Side-chain replacements in a nanobody modelled against ribosome-binding factor A

The starting design is a 113-residue nanobody (VHH) that sits with all three of its CDR loops, and part of its framework, against ribosome-binding factor A from a Marinimicrobia bacterium. All structures and changes in binding described here are computed, not measured.

Target sequence: MVKLNTKPFARSERVEQQVLKTINQILLKDLDLRKYGFLTFSDVKMTSDLKHANLFYSIINPTKDLKIINKELNLLVPTFRKYLSMSLKLRSTPTLKFIYDDSFEQFQKINELMKKID

Starting nanobody sequence: DVQLVESGGGLVQPGGSLRLSCAASESISIYGFMAWYRQGPGEQRELVAVIFLNGKTLYADSVKGRFTISRDNAKNMVYLLMSNLRPEDTAVYYCNRRRRGPWGQGTQVTVSS

A model of the two together, with the target as the first chain:
């Protein structure tokens, strides 16, 4: 099914897109998280008042227990909020929470097996 | 914010090839990944191929070795080169920058003798 947003997008959806773009740029340009594996942000969900944001991430080839990685990432919230405040023109920077997204785990398992066979 | 338009589908014989294109209305170099999905008749949409910012790719087992995802950041394009096509590859193909909607119209690929 194709889901078409009516114009204009809900305000929270616009900010969600901007936050997603910004946090992926942080990974590209400003902050090296390769010690955890290959980490990417897949989605952002915000409350309608824009005060809270859940940042969904996936990791390929994680180097540690996923619960440990999640705890360590959530210690980086102040750093991410600093970058967001510099990039976004919101009245206040939202609170952040990093949430693991397992969308790619089936691909990850299959690709890991193929690498070992090769 | 971003609009994604799929093209390049068509009718092809088994063993044939097609290249799908996904045109983005804004820079794709800032998304964490771009992906192709497909939905066959009466089936759920499934992830086919992913390309990440660093160039790493992942493929569904059913298409590995036959499909290649690539991208051209200068043109804001994502491609899916499909070769050695089989009737089981018949589906509407969609590109997206995340695993959920909104979705575009897709492009139909039909593999039939």
């Amino acid at each position: 099914m194709v889901k078409l947003n009516t114009k204009p997008f809900a305000r929270s959806e616009r900010v969600e897109q901007q936050v997603l773009k910004t946090i992926n740029q942080i990974l590209l340009k400003d902050l090296d998280l390769r010690k955890y594996g290959f980490l990417t942000f897949s989605d952002v969900k915000m409350t309608s008042d824009l005060k809270h944001a859940n940042l969904f991430y996936s990791i390929i080839n994680p180097t540690k227990d996923l619960k440990i990685i999640n705890k360590e990432l959530n210690l980086l919230v102040p750093t991410f909020r600093k970058y967001l405040s510099m990039s976004l023109k919101l009245r206040s920077t939202p609170t952040l929470k990093f949430i693991y997204d397992d969308s790619f785990e089936q691909f990850q398992k299959i690709n890991e097996l193929m690498k070992k066979i090769d | 914010d971003v609009q994604l338009v799929e093209s390049g589908g068509g009718l092809v014989q088994p063993g044939g090839s097609l290249r799908l294109s996904c045109a983005a209305s804004e820079s794709i170099s800032i998304y964490g990944f771009m992906a192709w999905y497909r939905q066959g008749p009466g089936e759920q949409r499934e992830l086919v191929a992913v390309i990440f910012l660093n160039g790493k790719t992942l493929y569904a087992d059913s298409v590995k070795g036959r499909f290649t995802i690539s991208r051209d950041n200068a043109k804001n394009m994502v491609y899916l080169l499909m070769s050695n096509l089989r009737p089981e590859d018949t589906a509407v193909y969609y590109c997206n920058r995340r695993r959920r909607g909104p979705w575009g119209q897709g492009t139909q690929v039909t593999v039939s003798s």

Residues are numbered sequentially along each chain, not by an antibody scheme. CDR1 lies against a target helix at K21 and Q25 and reaches strand residues T40 and S42. CDR2 and the neighboring framework cover a largely hydrophobic surface formed by target F38, I60, F104 and F107. In CDR3, binder R98 and R100 form salt bridges with target D43. Each trial modifies the current lead, the best design so far, and is compared with it.

Trial 1 makes the replacements L53S/N54S/R99S. In CDR2, L53 rests on target N24 and N54 on target F38, while R99 in CDR3 hydrogen-bonds to target S103. Following these replacements, the complex is predicted to be about equally stable, and the starting design remains the lead. The binder shifts: S53 has no steady partner and S54 only grazes F38, but S99 keeps the bond to S103. The three original side chains seem collectively dispensable here, although opposing effects could cancel.

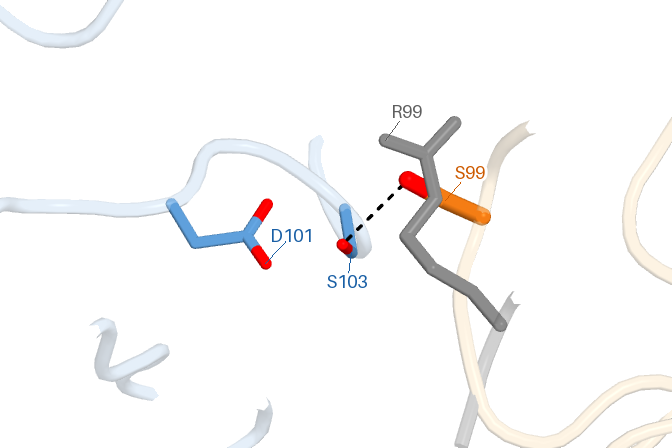
R99S beside target D101 and S103, with the old side chain gray, the new one orange and target residues blue, as in all close-ups. Each close-up shows one of several predicted models, with close polar atoms joined by dashes; the description keeps to bonds found in a majority of the models.

Trial 2 introduces I30W/G32P/L58F. In CDR1, I30 touches target K21 and Q25, and the backbone of G32 hydrogen-bonds to target T40; in CDR2, L58 touches target F107 and N111. Relative to the current lead, the variant is predicted to favor complex formation, and it becomes the new lead. In a shifted pose, W30 lies on K21, P32 meets target L20, and F58 spans target F38, I60 and F107. Broader nonpolar contact plausibly outweighs the loss of the T40 bond and of a salt bridge between binder E26 and target K21, but no single replacement can be credited.

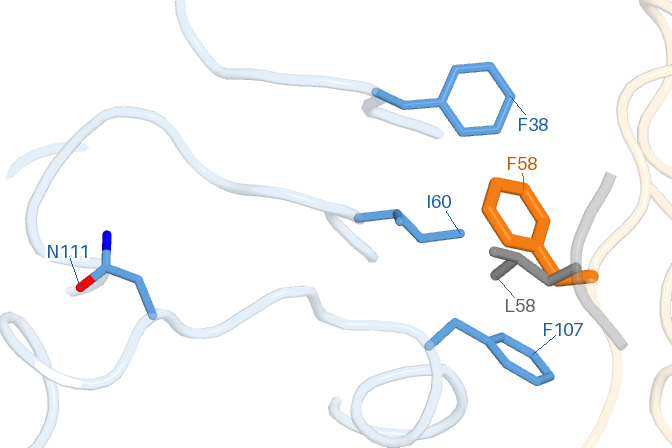
L58F with target F38, I60, F107 and N111.

Trial 3 tests F33L at a CDR1 position whose ring lies against target S42 and F104. Once this variant is adopted, the binder is expected to bind much more loosely, so the lead is unchanged. No reliable pose emerges, leaving no new contacts to inspect. Leucine is smaller and not aromatic, which may weaken the fit against F104 in this particular sequence context.

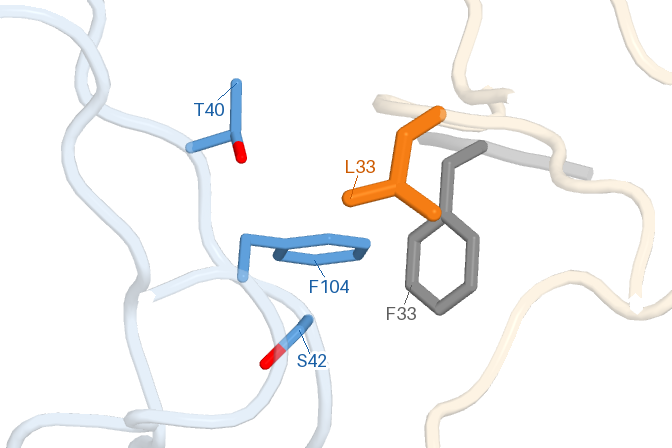
F33L with target T40, S42 and F104.

Trial 4 combines N54R/Y59M/R98Q. N54 contacts target F38, Y59 in CDR2 just brushes target F107, and R98 is now only marginally in reach of target Q17 and D43. As long as these replacements are included, the binder is predicted to fall far short of the current lead, and they are dropped. Its placement on the target becomes uncertain. Removing a positive charge near D43 and adding one beside F38 are both possible costs, but they cannot be separated from each other or from Y59M.

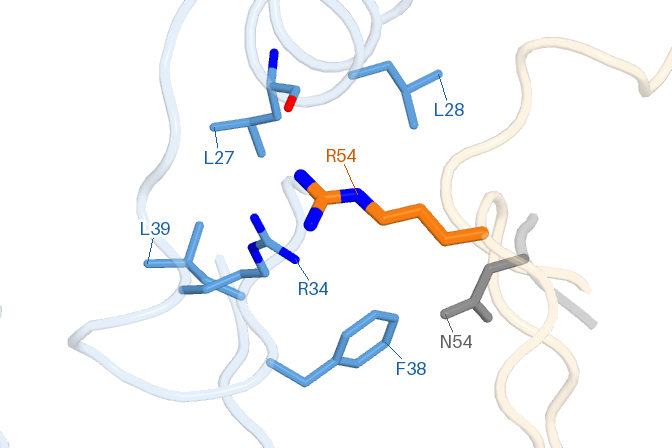
N54R with target L27, L28, R34, F38 and L39.

Trial 5 pairs N54M/R97Q. N54 again starts on target F38, and R97 in CDR3 makes only glancing contact with target Q17. Should the pair be adopted, the target is predicted to be held more weakly, so the lead stands. M54 settles on target L28 instead of F38, Q97 finds no consistent partner, and binder R99 loses its hydrogen bond to target S103. The new nonpolar contact apparently does not repay these losses.

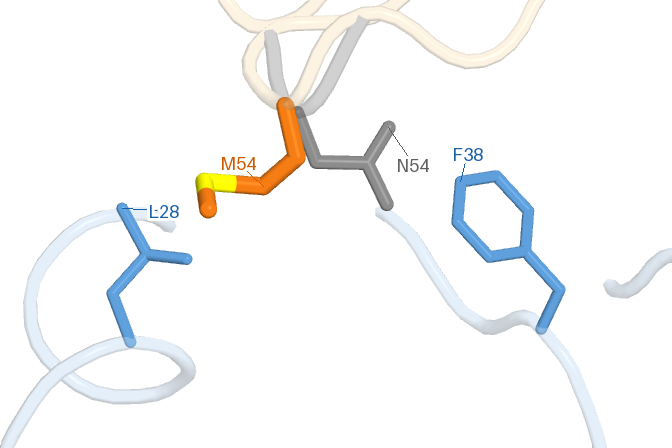
N54M with target L28 and F38.

Trial 6 applies F33L/R99K. F33 lies on target S42 and F104, while R99 bonds to target S103 and forms a salt bridge with target D101. Following the double replacement, the modelled complex is more stable, and both changes pass into the lead. L33 retains the S42 and F104 contacts, whereas K99 hardly reaches S103. Elsewhere, binder R98 gains a salt bridge with target D43, and W30 extends to target Q17. Comparison with trial 3 shows that the predicted effect of F33L depends on residue 99. Lysine may let CDR3 settle toward D43, although R99K is not tested alone.

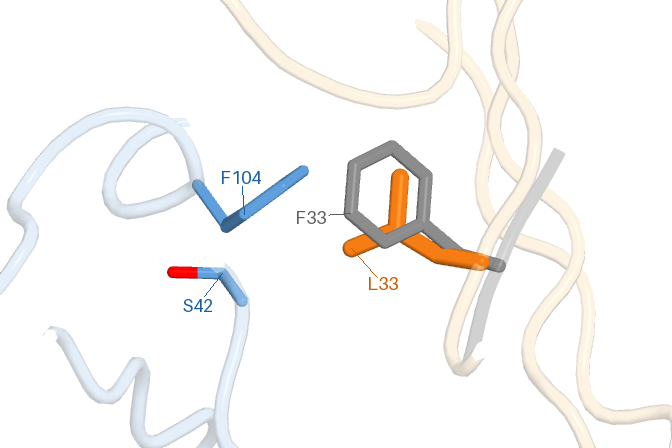
F33L with target S42 and F104.

Trial 7 examines L53F, at a CDR2 position that now has no lasting contact with the target. Relative to the current lead, L53F seems in the model to strongly disfavor complex formation, and leucine stays. F53 reaches target L28, but the binder moves and W30 loses target Q17 and L20. The bulky ring probably gains its peripheral contact at the expense of the fit of CDR1 against the helix.

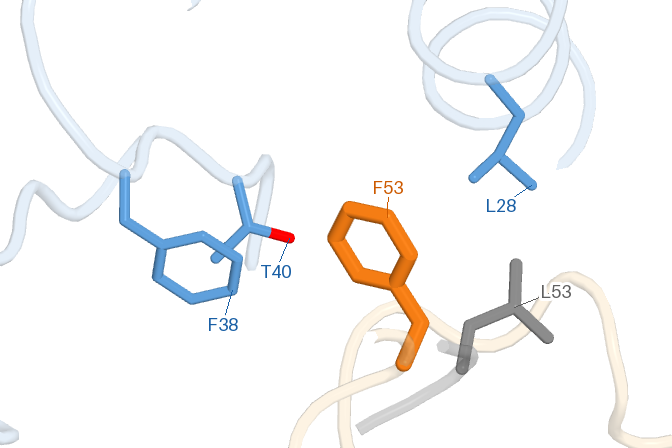
L53F with target L28, F38 and T40.

Trial 8 makes the replacement P32T, where the proline packs against target L20. Once threonine is adopted, the binder is predicted to bind more loosely, and proline is retained. T32 hydrogen-bonds to target N24 and T40 and touches L28, but binder W30 loses target Q17 and L33 loses target S42. Buried hydrogen bonds must repay the cost of shedding water, and these may be worth less than the nonpolar contact and backbone restraint that proline supplies.

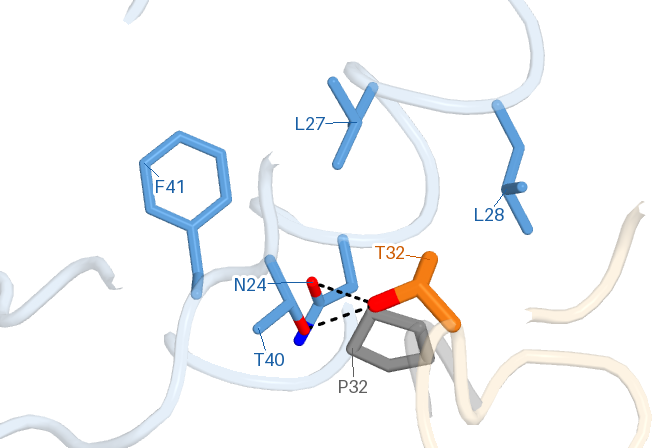
P32T with target N24, L27, L28, T40 and F41, the old binder laid onto the new pose.

Trial 9 tests T57I in CDR2, where the threonine makes no steady contact with the target. As long as T57I is included, the binder is predicted to outbind the current lead, and the variant takes its place. I57 has no steady target partner either, so the contacts do not explain the gain. An indirect effect on the strand that carries binder F58 is conceivable.

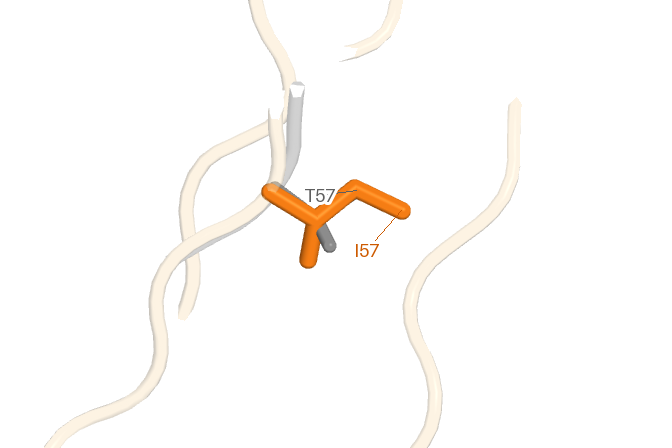
T57I, with no target residue close enough to be drawn.

Trial 10 introduces Y59L/R98K/R100Y. Y59 skims target F107, and R98 pairs with target E13 and lies against D43. R100 forms salt bridges with target E16 and D43 and hydrogen-bonds to the backbone of V44. Should these replacements be adopted, the target is expected to be held far more weakly, and none is kept. L59 remains marginal, K98 pairs with D43 instead of E13 and sits near the like charge of target K45, and Y100 makes no stable contact. The likeliest cost is the lost network of R100, whose charged guanidinium group can engage several acceptors at once, although the trial does not isolate it.

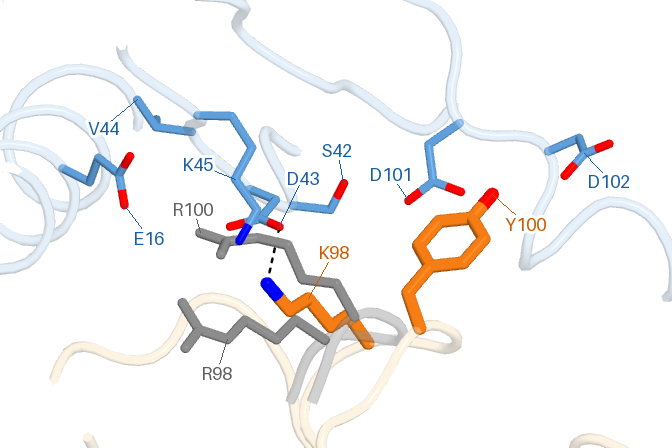
R98K and R100Y with target E16, S42, D43, V44, K45, D101 and D102.

Trial 11 restores two starting residues with P32G/F58L. P32 rests on target L20, and F58 covers target F38, I60 and F107. Following these reversions, the complex is computed to be much less stable, and the lead is unchanged. G32 only brushes target N24, T40 and F41, L58 keeps just F107, and binder F52 loses target F38. A more flexible CDR1 and thinner coverage of the hydrophobic surface may both contribute.

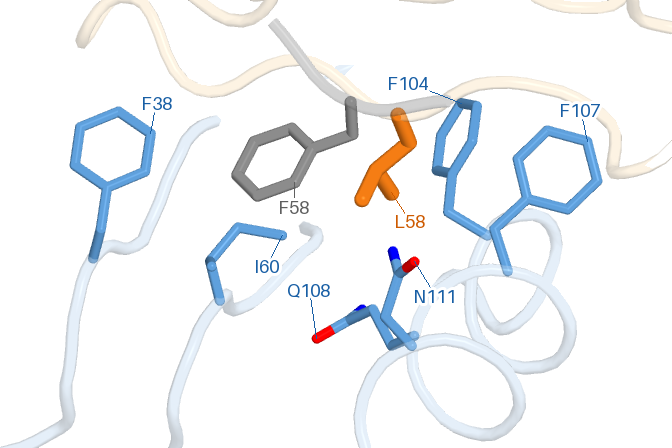
F58L with target F38, I60, F104, F107, Q108 and N111.

Trial 12 reverses a charge in CDR1 with E26R, at a residue that scarcely touches target Q17. Relative to the current lead, E26R is predicted to disfavor complex formation sharply, and glutamate stays. R26 merely grazes target T6. In CDR3, binder R97 gains a salt bridge with target D43, but R100 loses its links to target E16 and the V44 backbone. That rearrangement may account for the result, though the local contacts do not show how residue 26 would cause it.

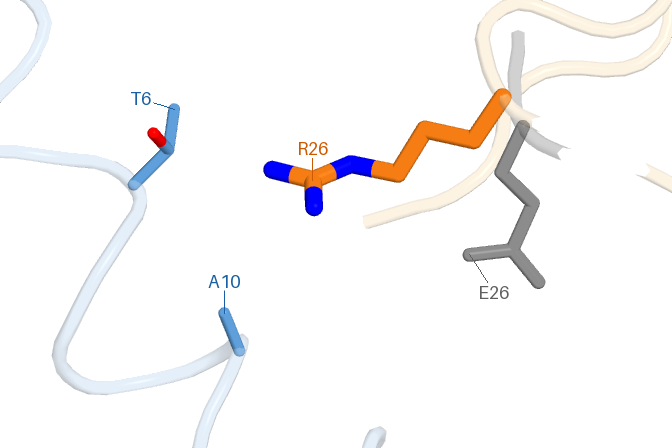
E26R with target T6 and A10, the old binder laid onto the new pose.

Trial 13 combines E26Q/W30A/F52R. E26 lies at the edge of target Q17, W30 covers target Q17, L20 and K21, and F52 in CDR2 rests on target F38, T40 and I60. Once this variant is adopted, predicted binding is far looser, so it is set aside. The model yields no dependable arrangement of the complex. Alanine removes a broad ring from the helix, and arginine brings charge to a mostly nonpolar surface; either could be costly, and a contribution from E26Q cannot be excluded.

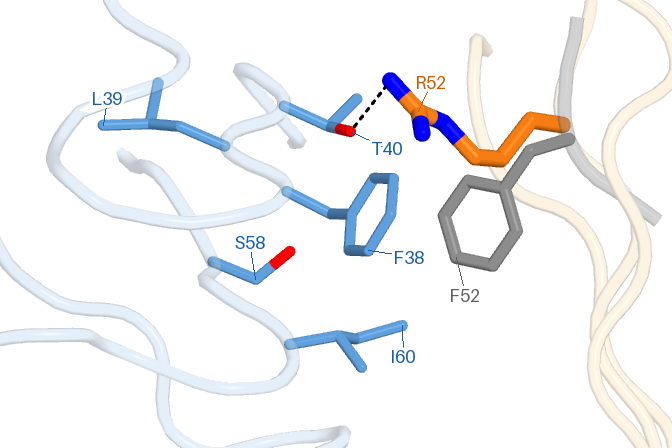
F52R with target F38, L39, T40, S58 and I60.

Trial 14 tests K99I, where the lysine has only slight contact with target S103. As long as isoleucine is included, the binder is expected to underperform the current lead by a wide margin, and lysine is kept. No convincing pose is found. Arginine, lysine and, in the earlier context of trial 1, serine all occur in workable models, so charge alone is an incomplete explanation. A branched, nonpolar side chain may suit neither the shape of CDR3 nor its polar surroundings.

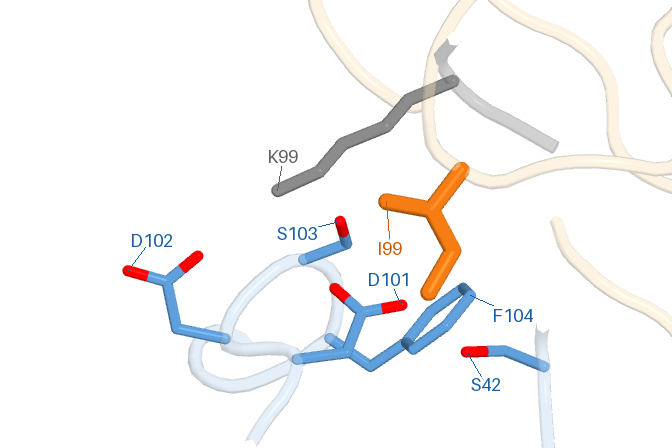
K99I with target S42, D101, D102, S103 and F104, the variant laid onto the earlier design's pose.

Trial 15 pairs F52Y/R100G. F52 contacts target F38, T40 and I60, and R100 engages target E16, D43 and V44. Should both be adopted, the target is predicted to be held much more weakly, and the lead stands. The binder again lacks a well-defined position. Glycine removes the side chain behind the salt bridges, consistent with trial 10, but the added hydroxyl at position 52 may also fit poorly.

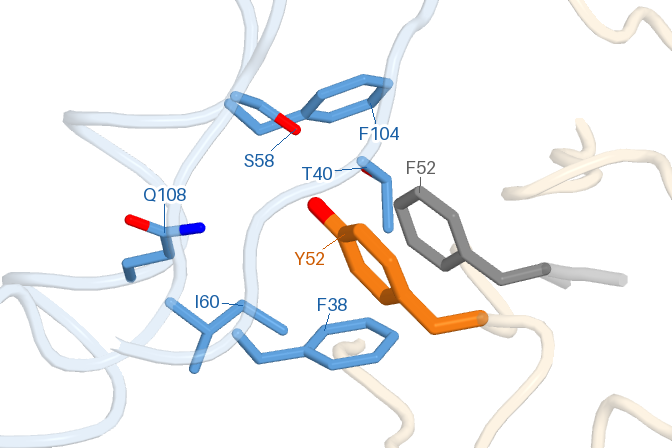
F52Y with target F38, T40, S58, I60, F104 and Q108.

Trial 16 applies W30V/F58L. W30 lies along target Q17, L20 and K21, and F58 spans target F38, I60 and F107. Following these replacements, the modelled complex is far less stable, and neither is carried forward. V30 has no steady hold on the helix, L58 touches I60, F104 and F107 but not F38, and binder R100 loses its salt bridge with target E16. Both smaller side chains probably leave useful surface uncovered, in unknown proportions.

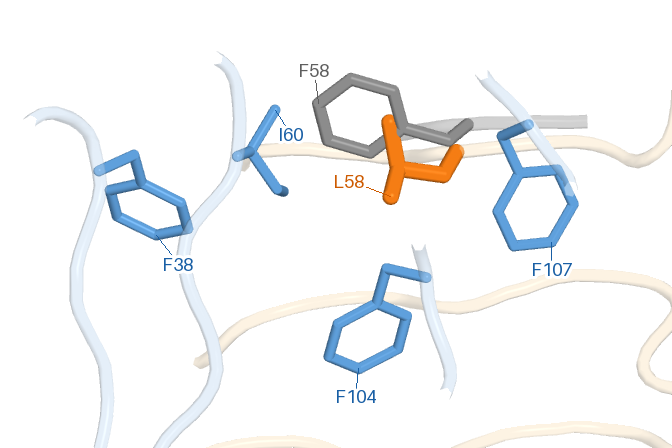
F58L with target F38, I60, F104 and F107.

The best design overall is that of trial 9, which carries I30W/G32P/F33L/T57I/L58F/R99K. It is confidently placed on the target and is predicted to bind far better than the starting design.

Final nanobody sequence: DVQLVESGGGLVQPGGSLRLSCAASESISWYPLMAWYRQGPGEQRELVAVIFLNGKIFYADSVKGRFTISRDNAKNMVYLLMSNLRPEDTAVYYCNRRKRGPWGQGTQVTVSS

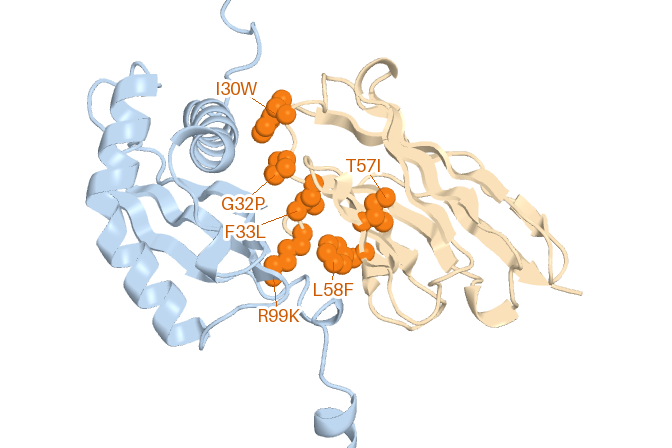
The final complex, with the target pale blue, the binder pale orange and the side chains that differ from the start shown as orange spheres.

The predictions favor a binder that engages three regions of this target. On the helix at Q17, L20 and K21, they favor a large aromatic side chain at binder position 30 with a rigid proline at 32. On the hydrophobic surface of target F38, I60, F104 and F107, they favor phenylalanines at binder 52 and 58, supported by L33, L47 and V50. At target E13, E16 and D43, they favor arginines at binder 98 and 100. Among these, only position 32 and position 33 are varied alone, so the other preferences rest on contacts and combined replacements.

Residues with little direct contact also matter: the models favor E26, I57 and K99, and favor L33 only in the company of K99. They argue against shrinking the aromatic anchors, removing the arginines at 98 and 100, or placing arginine at 26, phenylalanine at 53, threonine at 32 or isoleucine at 99. Added contacts are not enough in themselves, since every variant that newly reaches target L28 gives up contacts elsewhere and is predicted to bind more weakly.